The target was an amidohydrolase from Weissella confusa.

Target sequence: MEALLEKIRVADQVTWRRWLHQHAELSFEEFETTAYIENLLRDVPNLTIERPAPTGLVATLHGAHPGKTIALRADIDALPMDELADVPYKSINPGVMHSCGHDVHAAILLGAVFALADMRDAIHGDVKFIFQAAEEMPPGGAIALVEAGVLDDVDQMALLSRLWTGFFDTARCRYTEKFSKPRFQPKMA

Starting minibinder: QDEIDFNERQGIKQIQILLATIFLKMYKKEAEEDDDDDDDDDDEEEFEEELEKYLKEVNKLFN

Folding the sequences together gives this model.
């Protein structure tokens, strides 16, 4: 366990979260977000990248030994909200911001890719890292995953929020409040 | 000893601990960078202690 935790790239975690926050994109419009994540992962050894839809992606890490396949999912879409906070990583897309913490989820999932990839020789099984498009627009991007057969061989699937039910939602809200400093402004329409 | 085996419950527990630890370290790092102002250091320390307690409870649940 300690060897795995030593692989966590703390400075990169913050860089990834802030970049994702700054480049917030709406459901089915997550093109720059998708490209950023794909570019970070492109050269990771033993990682297979699939793009079943125009936005979002699935990265599969192939462990060194046989075992079950697990899936971990982070959503990547943002909401139609004005960000009024005066921070260096404020959204550059007017009227669009990560107010539900999907930038935090995606950054955590990115960290898991790199940490587990660095431990590949110890892994029995495969991990599918799902960067999910369009969560806020049901049925969302999940239909493309199902139709592509991405989930057919998954033995267990975990959503970040489901793993930490209750506490993770509270911690995510505290994180967003602390480091995104959003101000609510009524729409002036 | 340090195997990450998804055929075993311990492999799933290692993933949960990894995700929670990434979150805690990312939060602490951003808190360090945000320490320029007269802010509520006591409130942040309490939150970090709550996160650490949470990680210990998650670890107990997946024995």
């Amino acid at each position: 366990m300690e060897a795995l935790l030593e692989k966590i790239r703390v400075a990169d975690q913050v860089t990834w979260r802030r970049w994702l926050h700054q480049h917030a994109e709406l459901s089915f419009e997550e093109f720059e977000t998708t490209a950023y994540i794909e570019n970070l992962l492109r050269d990771v050894p033993n990682l297979t990248i699939e793009r079943p839809a125009p936005t979002g992606l699935v990265a599969t890490l192939h462990g060194a030994h046989p075992g079950k396949t697990i899936a971990l999912r982070a959503d990547i879409d943002a909401l139609p909200m004005d960000e009024l906070a005066d921070v260096p990583y404020k959204s550059i897309n007017p009227g669009v911001m990560h107010s539900c913490g999907h930038d935090v989820h995606a950054a955590i999932l990115l960290g898991a890719v790199f940490a587990l990839a660095d431990m590949r020789d110890a892994i029995h099984g495969d991990v599918k890292f799902i960067f999910q498009a369009a969560e806020e627009m049901p049925p969302g991007g999940a239909i493309a995953l199902v139709e592509a057969g991405v989930l057919d061989d998954v033995d267990q699937m975990a959503l970040l929020s489901r793993l930490w039910t209750g506490f993770f939602d509270t911690a995510r809200c505290r994180y967003t409040e602390k480091f995104s400093k959003p101000r609510f402004q009524p729409k002036m329409a | 000893q340090d195997e990450i085996d998804f055929n075993e419950r311990q492999g799933i527990k290692q993933i949960q601990i990894l995700l929670a630890t990434i979150f805690l370290k990312m939060y602490k790092k951003e808190a360090e960078e945000d320490d320029d102002d007269d802010d509520d250091d006591d409130d942040e320390e309490e939150f970090e202690e709550e996160l650490e307690k949470y990680l210990k409870e998650v670890n107990k649940l997946f024995n």

No binding was measured, and every structure and outcome described here is a prediction.

Introducing F23L/E33D/D43R into the starting design, the first parent, sharply lowered its predicted affinity. Binder Phe23 had filled a hydrophobic site formed by target Val104, Ile108, Trp164, Ala171 and Tyr175. Binder Glu33 had made a salt bridge with target Arg18, while binder Asp43 only grazed target Arg174. The smaller leucine may have underfilled the site, but the mutant could not be placed reliably on the target and no single mutation could be blamed.

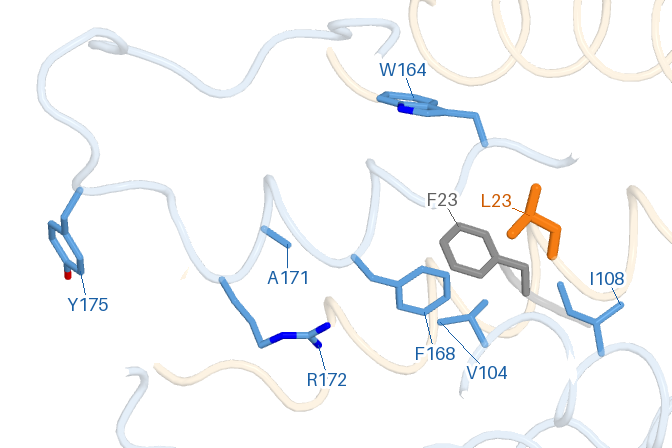
F23L beside target Val104, Ile108, Trp164 and Tyr175, with the old side chain gray, the new one orange and the target's residues blue. Throughout, dashed lines are the polar contacts of just the one model drawn; a bond that most other predictions lack is treated as absent in the text.

The predicted effect of E3G/F6Y/Q14I on binding, judged against the same parent, was a reduction. In the binder's N-terminal loop, Gly3 lost the glutamate's hydrogen bond to target His124, and Tyr6 gave up the phenylalanine's packing against target residues including Ile70, Ile123 and Val127. That largely nonpolar site may have had no place for a hydroxyl. Binder position 14 touched target Met1 either way.

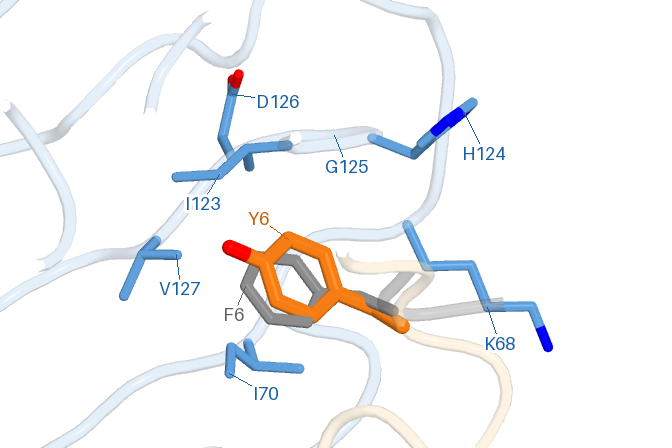
F6Y with target Lys68, Ile70, Ile123, His124 and Val127.

When Q16H/L51H was introduced, the modelled complex was tighter, and this mutant became the parent. Binder Gln16 had lacked a consistent partner, whereas His16 lay against target Leu160 and Leu163. Binder His51 kept little of the leucine's contact with target Phe167. A flat ring covering two leucines was the likelier source of the gain, although the mutations were never separated.

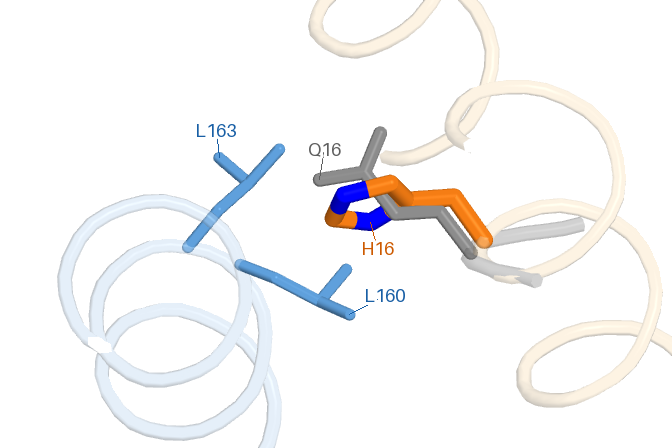
Q16H with target Leu160 and Leu163.

When F23L/K25M/E32K was applied, contact with the target was expected to weaken greatly, and the parent was kept. No reliable bound structure emerged. Binder Lys25 had rested on target Ile8 and Val10, and binder Glu32 had no regular contact. This repeated the result of the earlier F23L mutant with different companions, suggesting, without proving, that binder position 23 needed its aromatic ring.

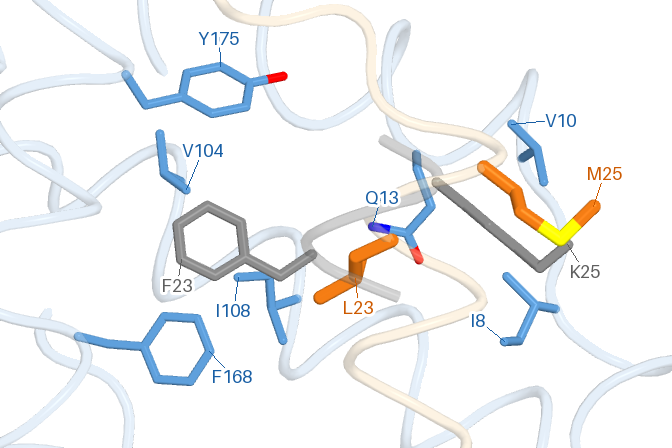
F23L and K25M laid onto the parent's pose, with target Ile8, Val10, Val104, Ile108 and Tyr175.

Assessed with I22A/F47M, the binder was predicted to perform like the parent, which stayed in place. Binder Ile22 had touched target Ile8, Gln13, Ile108, Gly111 and Ala112; the alanine retained target Ile8 and made a backbone hydrogen bond to target Gln13. On the binder's second helix, Met47 settled against target Ala171 and Arg174, where phenylalanine had only skimmed the surface. Losses and gains may have cancelled.

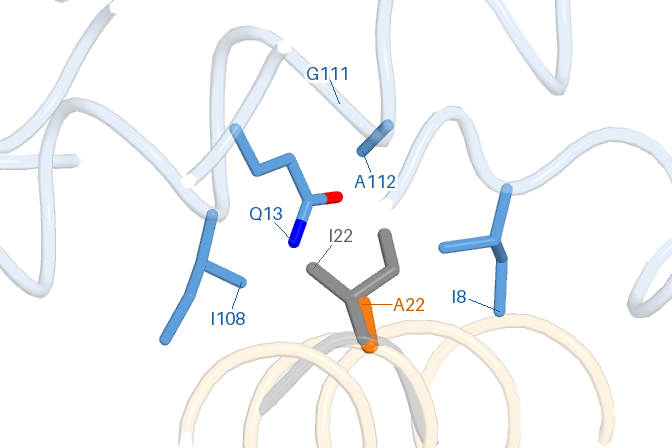
I22A with target Ile8, Gln13, Ile108 and Ala112.

Judged against the parent, the E46R/Y54W mutant's predicted hold on the target was looser, and it was dropped. Binder Glu46 had formed a salt bridge with target Arg174, and the mutation put two positive charges close together instead. Binder Trp54 preserved the tyrosine's contacts with target Leu163 and Phe167 and added Gly166, so the charge reversal seemed the likelier cause.

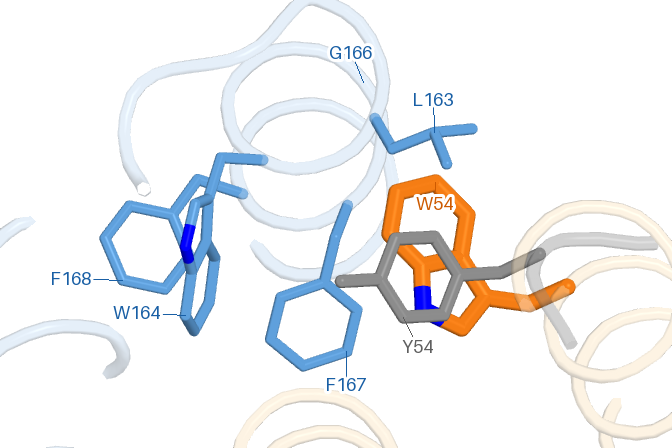
Y54W with target Leu163, Gly166 and Phe167.

Introducing I22A/E44V/F47M raised the binder's predicted affinity, and all three mutations passed into a new parent. Binder Ala22 and Met47 made the same contacts as in the neutral I22A/F47M mutant, so E44V made the difference in this background. Yet neither glutamate nor valine at binder position 44 touched the target consistently, and the contacts did not explain the gain.

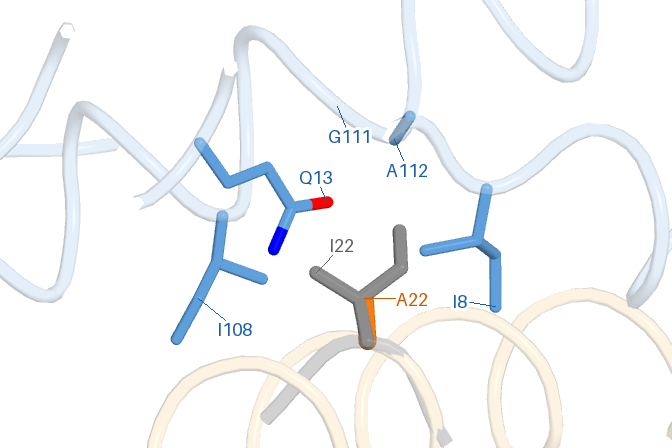
I22A among target Ile8, Gln13, Ile108, Gly111 and Ala112.

The computed effect of D2N/A31V on binding was neutral, and the new parent stood. Binder Asn2 lost the aspartate's hydrogen bond to the backbone of target Met1. Binder Val31 packed against target Lys178 and Phe179, which the smaller alanine had scarcely reached. Either the changes offset each other or neither mattered much.

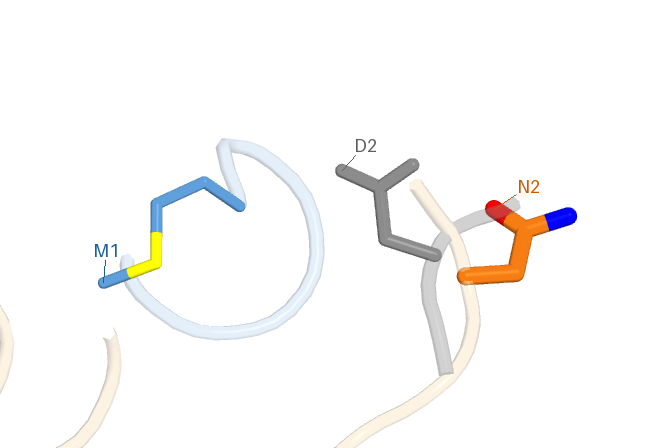
D2N with target Met1.

When E3F/I15W was introduced, the modelled complex was much weaker, and the mutant was set aside. Binder Ile15 had sat against target Ile70, Leu72 and Leu116, and tryptophan reached further, to target Val127 and Phe129. However, binder Phe3 lost the hydrogen bond to target His124, and binder Ile4 and Phe6 both shed contacts. The bulky indole may have crowded the binder's loop, which shared this patch.

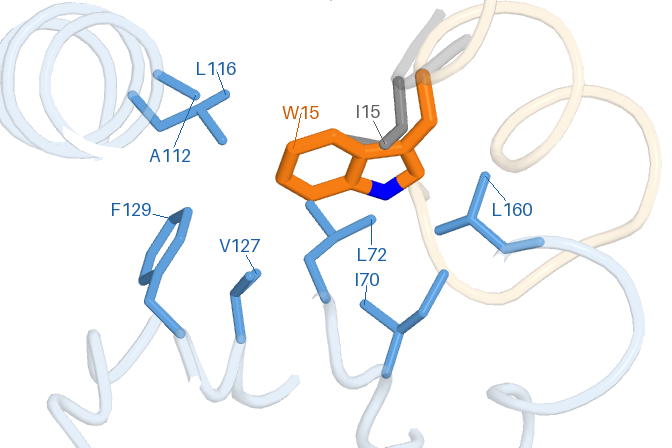
I15W with target Ile70, Leu72, Leu116, Val127 and Phe129.

With Q1S/K25M/D34A applied, binding was expected to persist essentially unchanged, and the parent was retained. Binder Met25 lay on target Ile8 and Val10 just as lysine had, suggesting that the position used a long nonpolar stem more than a charge. Binder position 1 still had no regular partner, and binder position 34 still only brushed target Phe179.

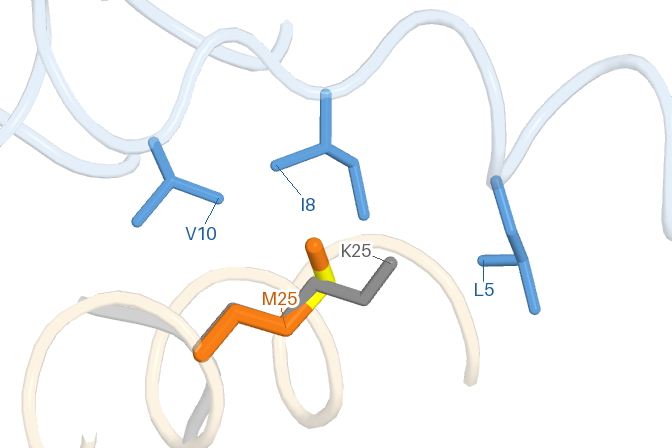
K25M with target Leu5, Ile8 and Val10.

Assessed with K25M/A31V/D34A, the binder again matched the parent in predicted binding, and nothing was carried forward. Binder Met25 and Ala34 behaved as before, and binder Val31 again gained packing against target Lys178 and Phe179. The added contact brought no evident benefit, even with binder Asp2 left intact.

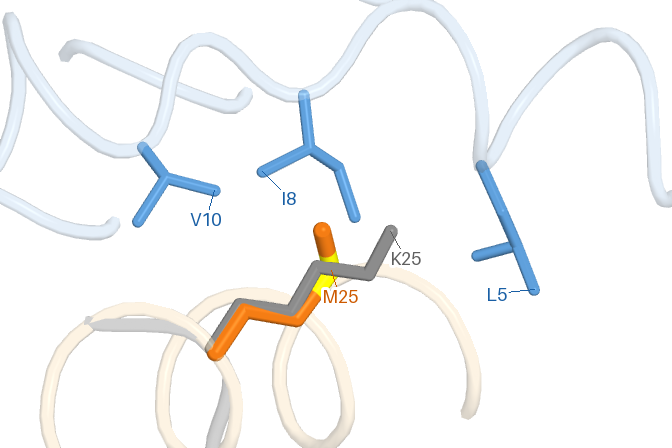
K25M beside target Leu5, Ile8 and Val10.

Against the parent, the I15W/D43Y/H51A mutant's predicted hold was far looser, and it was discarded. Binder Trp15 left target Ile70 and picked up Ala112 and Leu160, while the contacts of binder Ile4 and Phe6 were rearranged. Binder Tyr43 still touched target Lys178 but forfeited the aspartate's salt bridge, and binder Ala51 rested on target Phe167. Both I15W mutants thus disturbed the loop, which pointed to excess bulk, though tryptophan was never tested alone.

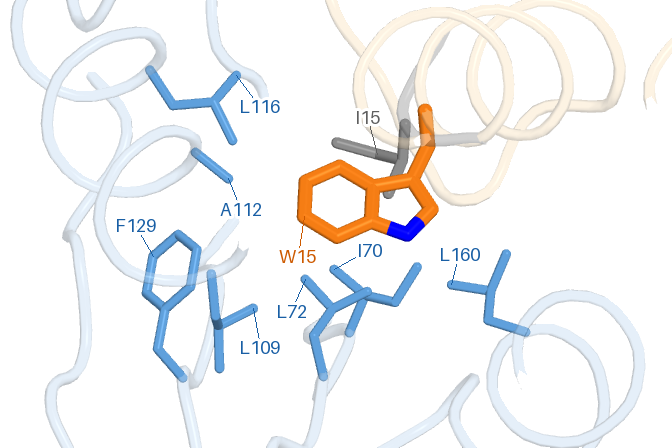
I15W with target Ile70, Leu72, Ala112, Leu116 and Leu160.

Introducing N7D/A31V/D38E kept predicted affinity about level, so the parent remained. Binder Asp7, similar in shape to asparagine, preserved the hydrogen bond to the backbone of target Lys68 but no longer leaned on target Gly67. Binder Val31 repeated its earlier contacts, and binder position 38, in the acidic loop between the helices, engaged the target in neither form.

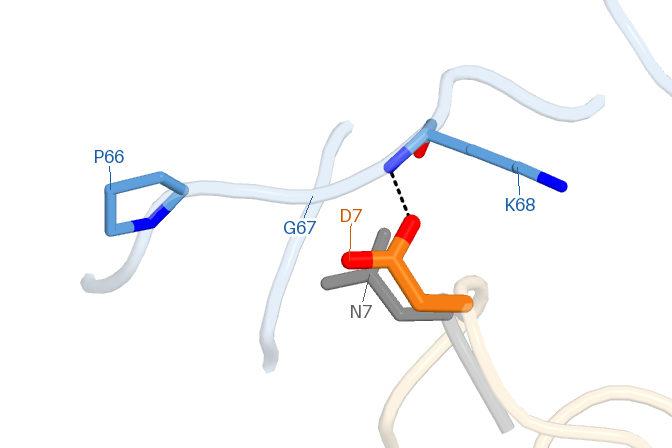
N7D with target Pro66, Gly67 and Lys68.

The predicted effect of D5E/E30L/V58T on binding was a large reduction, and the parent was kept. Binder Glu30 had made salt bridges with target Arg17 and Arg18 and a hydrogen bond to target Tyr175. Leucine retained packing against target Val14 and Phe179 but could supply none of those polar bonds, which probably accounted for much of the loss. Binder Glu5 still touched target His124, and binder Thr58 lost only a marginal contact with target Leu163.

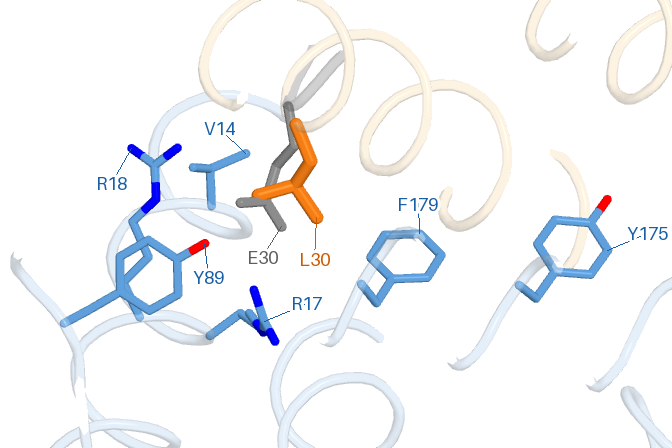
E30L with target Val14, Arg17, Arg18, Tyr175 and Phe179.

When I17K/L18G/K29F was introduced, the complex was predicted to be far weaker, with no dependable binding geometry, and the mutant was dropped. Binder Leu18 had nestled among target Leu4, Ile8, Ala112 and Leu116; glycine removed that side chain and may also have destabilized the helix. Binder Lys17 put a charge where isoleucine had met target Met1 and Leu5, and binder Phe29 replaced a lysine lying along target Val10 and Val14. Any of the three could have contributed.

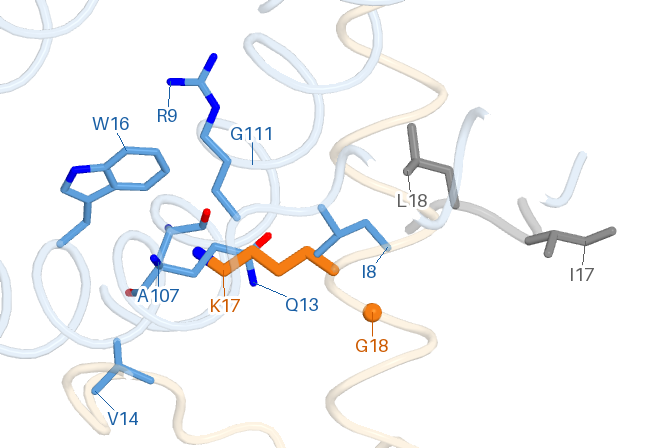
L18G and I17K laid onto the parent's pose, with target Ile8, Gln13, Val14 and Ala107.

Judged against the parent, the K25T/Y27W mutant's computed hold was looser, and it was not adopted. The short binder Thr25 reached target Val10 but no longer Ile8, which lysine and methionine had both been able to touch. Binder Trp27 kept the tyrosine's contacts with target Tyr175, Lys178 and Phe179 and added Arg174. Meanwhile, binder Met47 lost its packing against that arginine, and binder Glu30 its packing against target Arg17. Either lost reach or crowding by the larger ring could have been responsible.

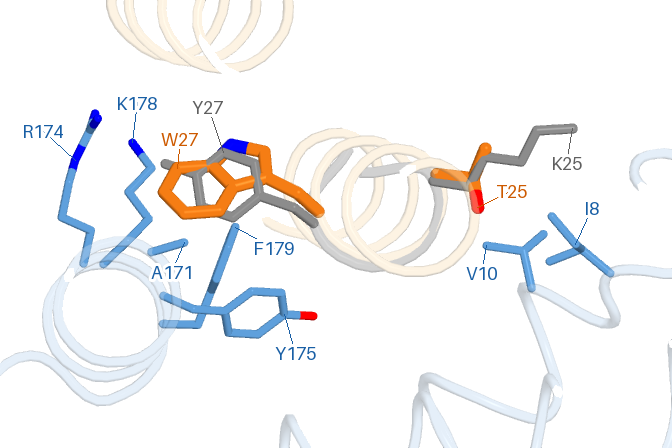
Y27W and K25T with target Ile8, Val10, Arg174, Tyr175 and Phe179.

The best design overall carried Q16H/I22A/E44V/F47M/L51H. It was predicted to bind far better than the starting design, with a confidently modelled interface.

Final sequence: QDEIDFNERQGIKQIHILLATAFLKMYKKEAEEDDDDDDDDDDVEEMEEEHEKYLKEVNKLFN

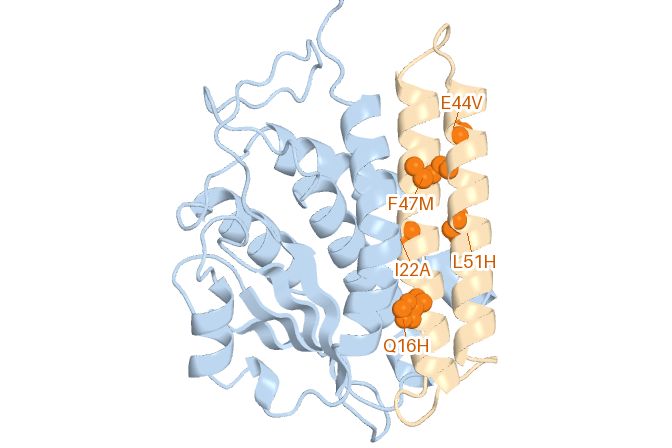
The whole final complex, with the target pale blue, the binder pale orange and the side chains that differ from the start as orange spheres.

The predictions favored a binder whose first helix presented a closely fitted hydrophobic face. Binder Ile15 met target Ile70, Leu72 and Leu116, binder Leu18 met target Leu4, Ile8 and Ala112, and binder Phe23 and Met26 shared target Val104, Ile108 and Tyr175. A histidine ring at binder position 16 appeared to suit target Leu160 and Leu163. In the binder's N-terminal loop, nonpolar Ile4 and Phe6 packed around target Ile123 and formed backbone hydrogen bonds with target His124. The target's basic residues were best met by acids, with binder Glu30 facing target Arg17 and Arg18, and binder Asp43 facing target Lys178. Binder position 25 accepted a long side chain, lysine or methionine, and valine was preferred to glutamate at 44 for reasons that remained unclear. Binder positions 1, 2, 7, 31, 34 and 38 tolerated the substitutions tried.

The predictions disfavored mutants that shrank binder Leu18 or Phe23, put tryptophan at 15 or 27, added a hydroxyl at 6, shortened the side chain at 25, removed the acid at 3 or 30, or set a positive charge beside target Arg174. Each warning was inferred from mutations made in combination. Across the series, matching size and charge appeared to count for more than simply adding contacts.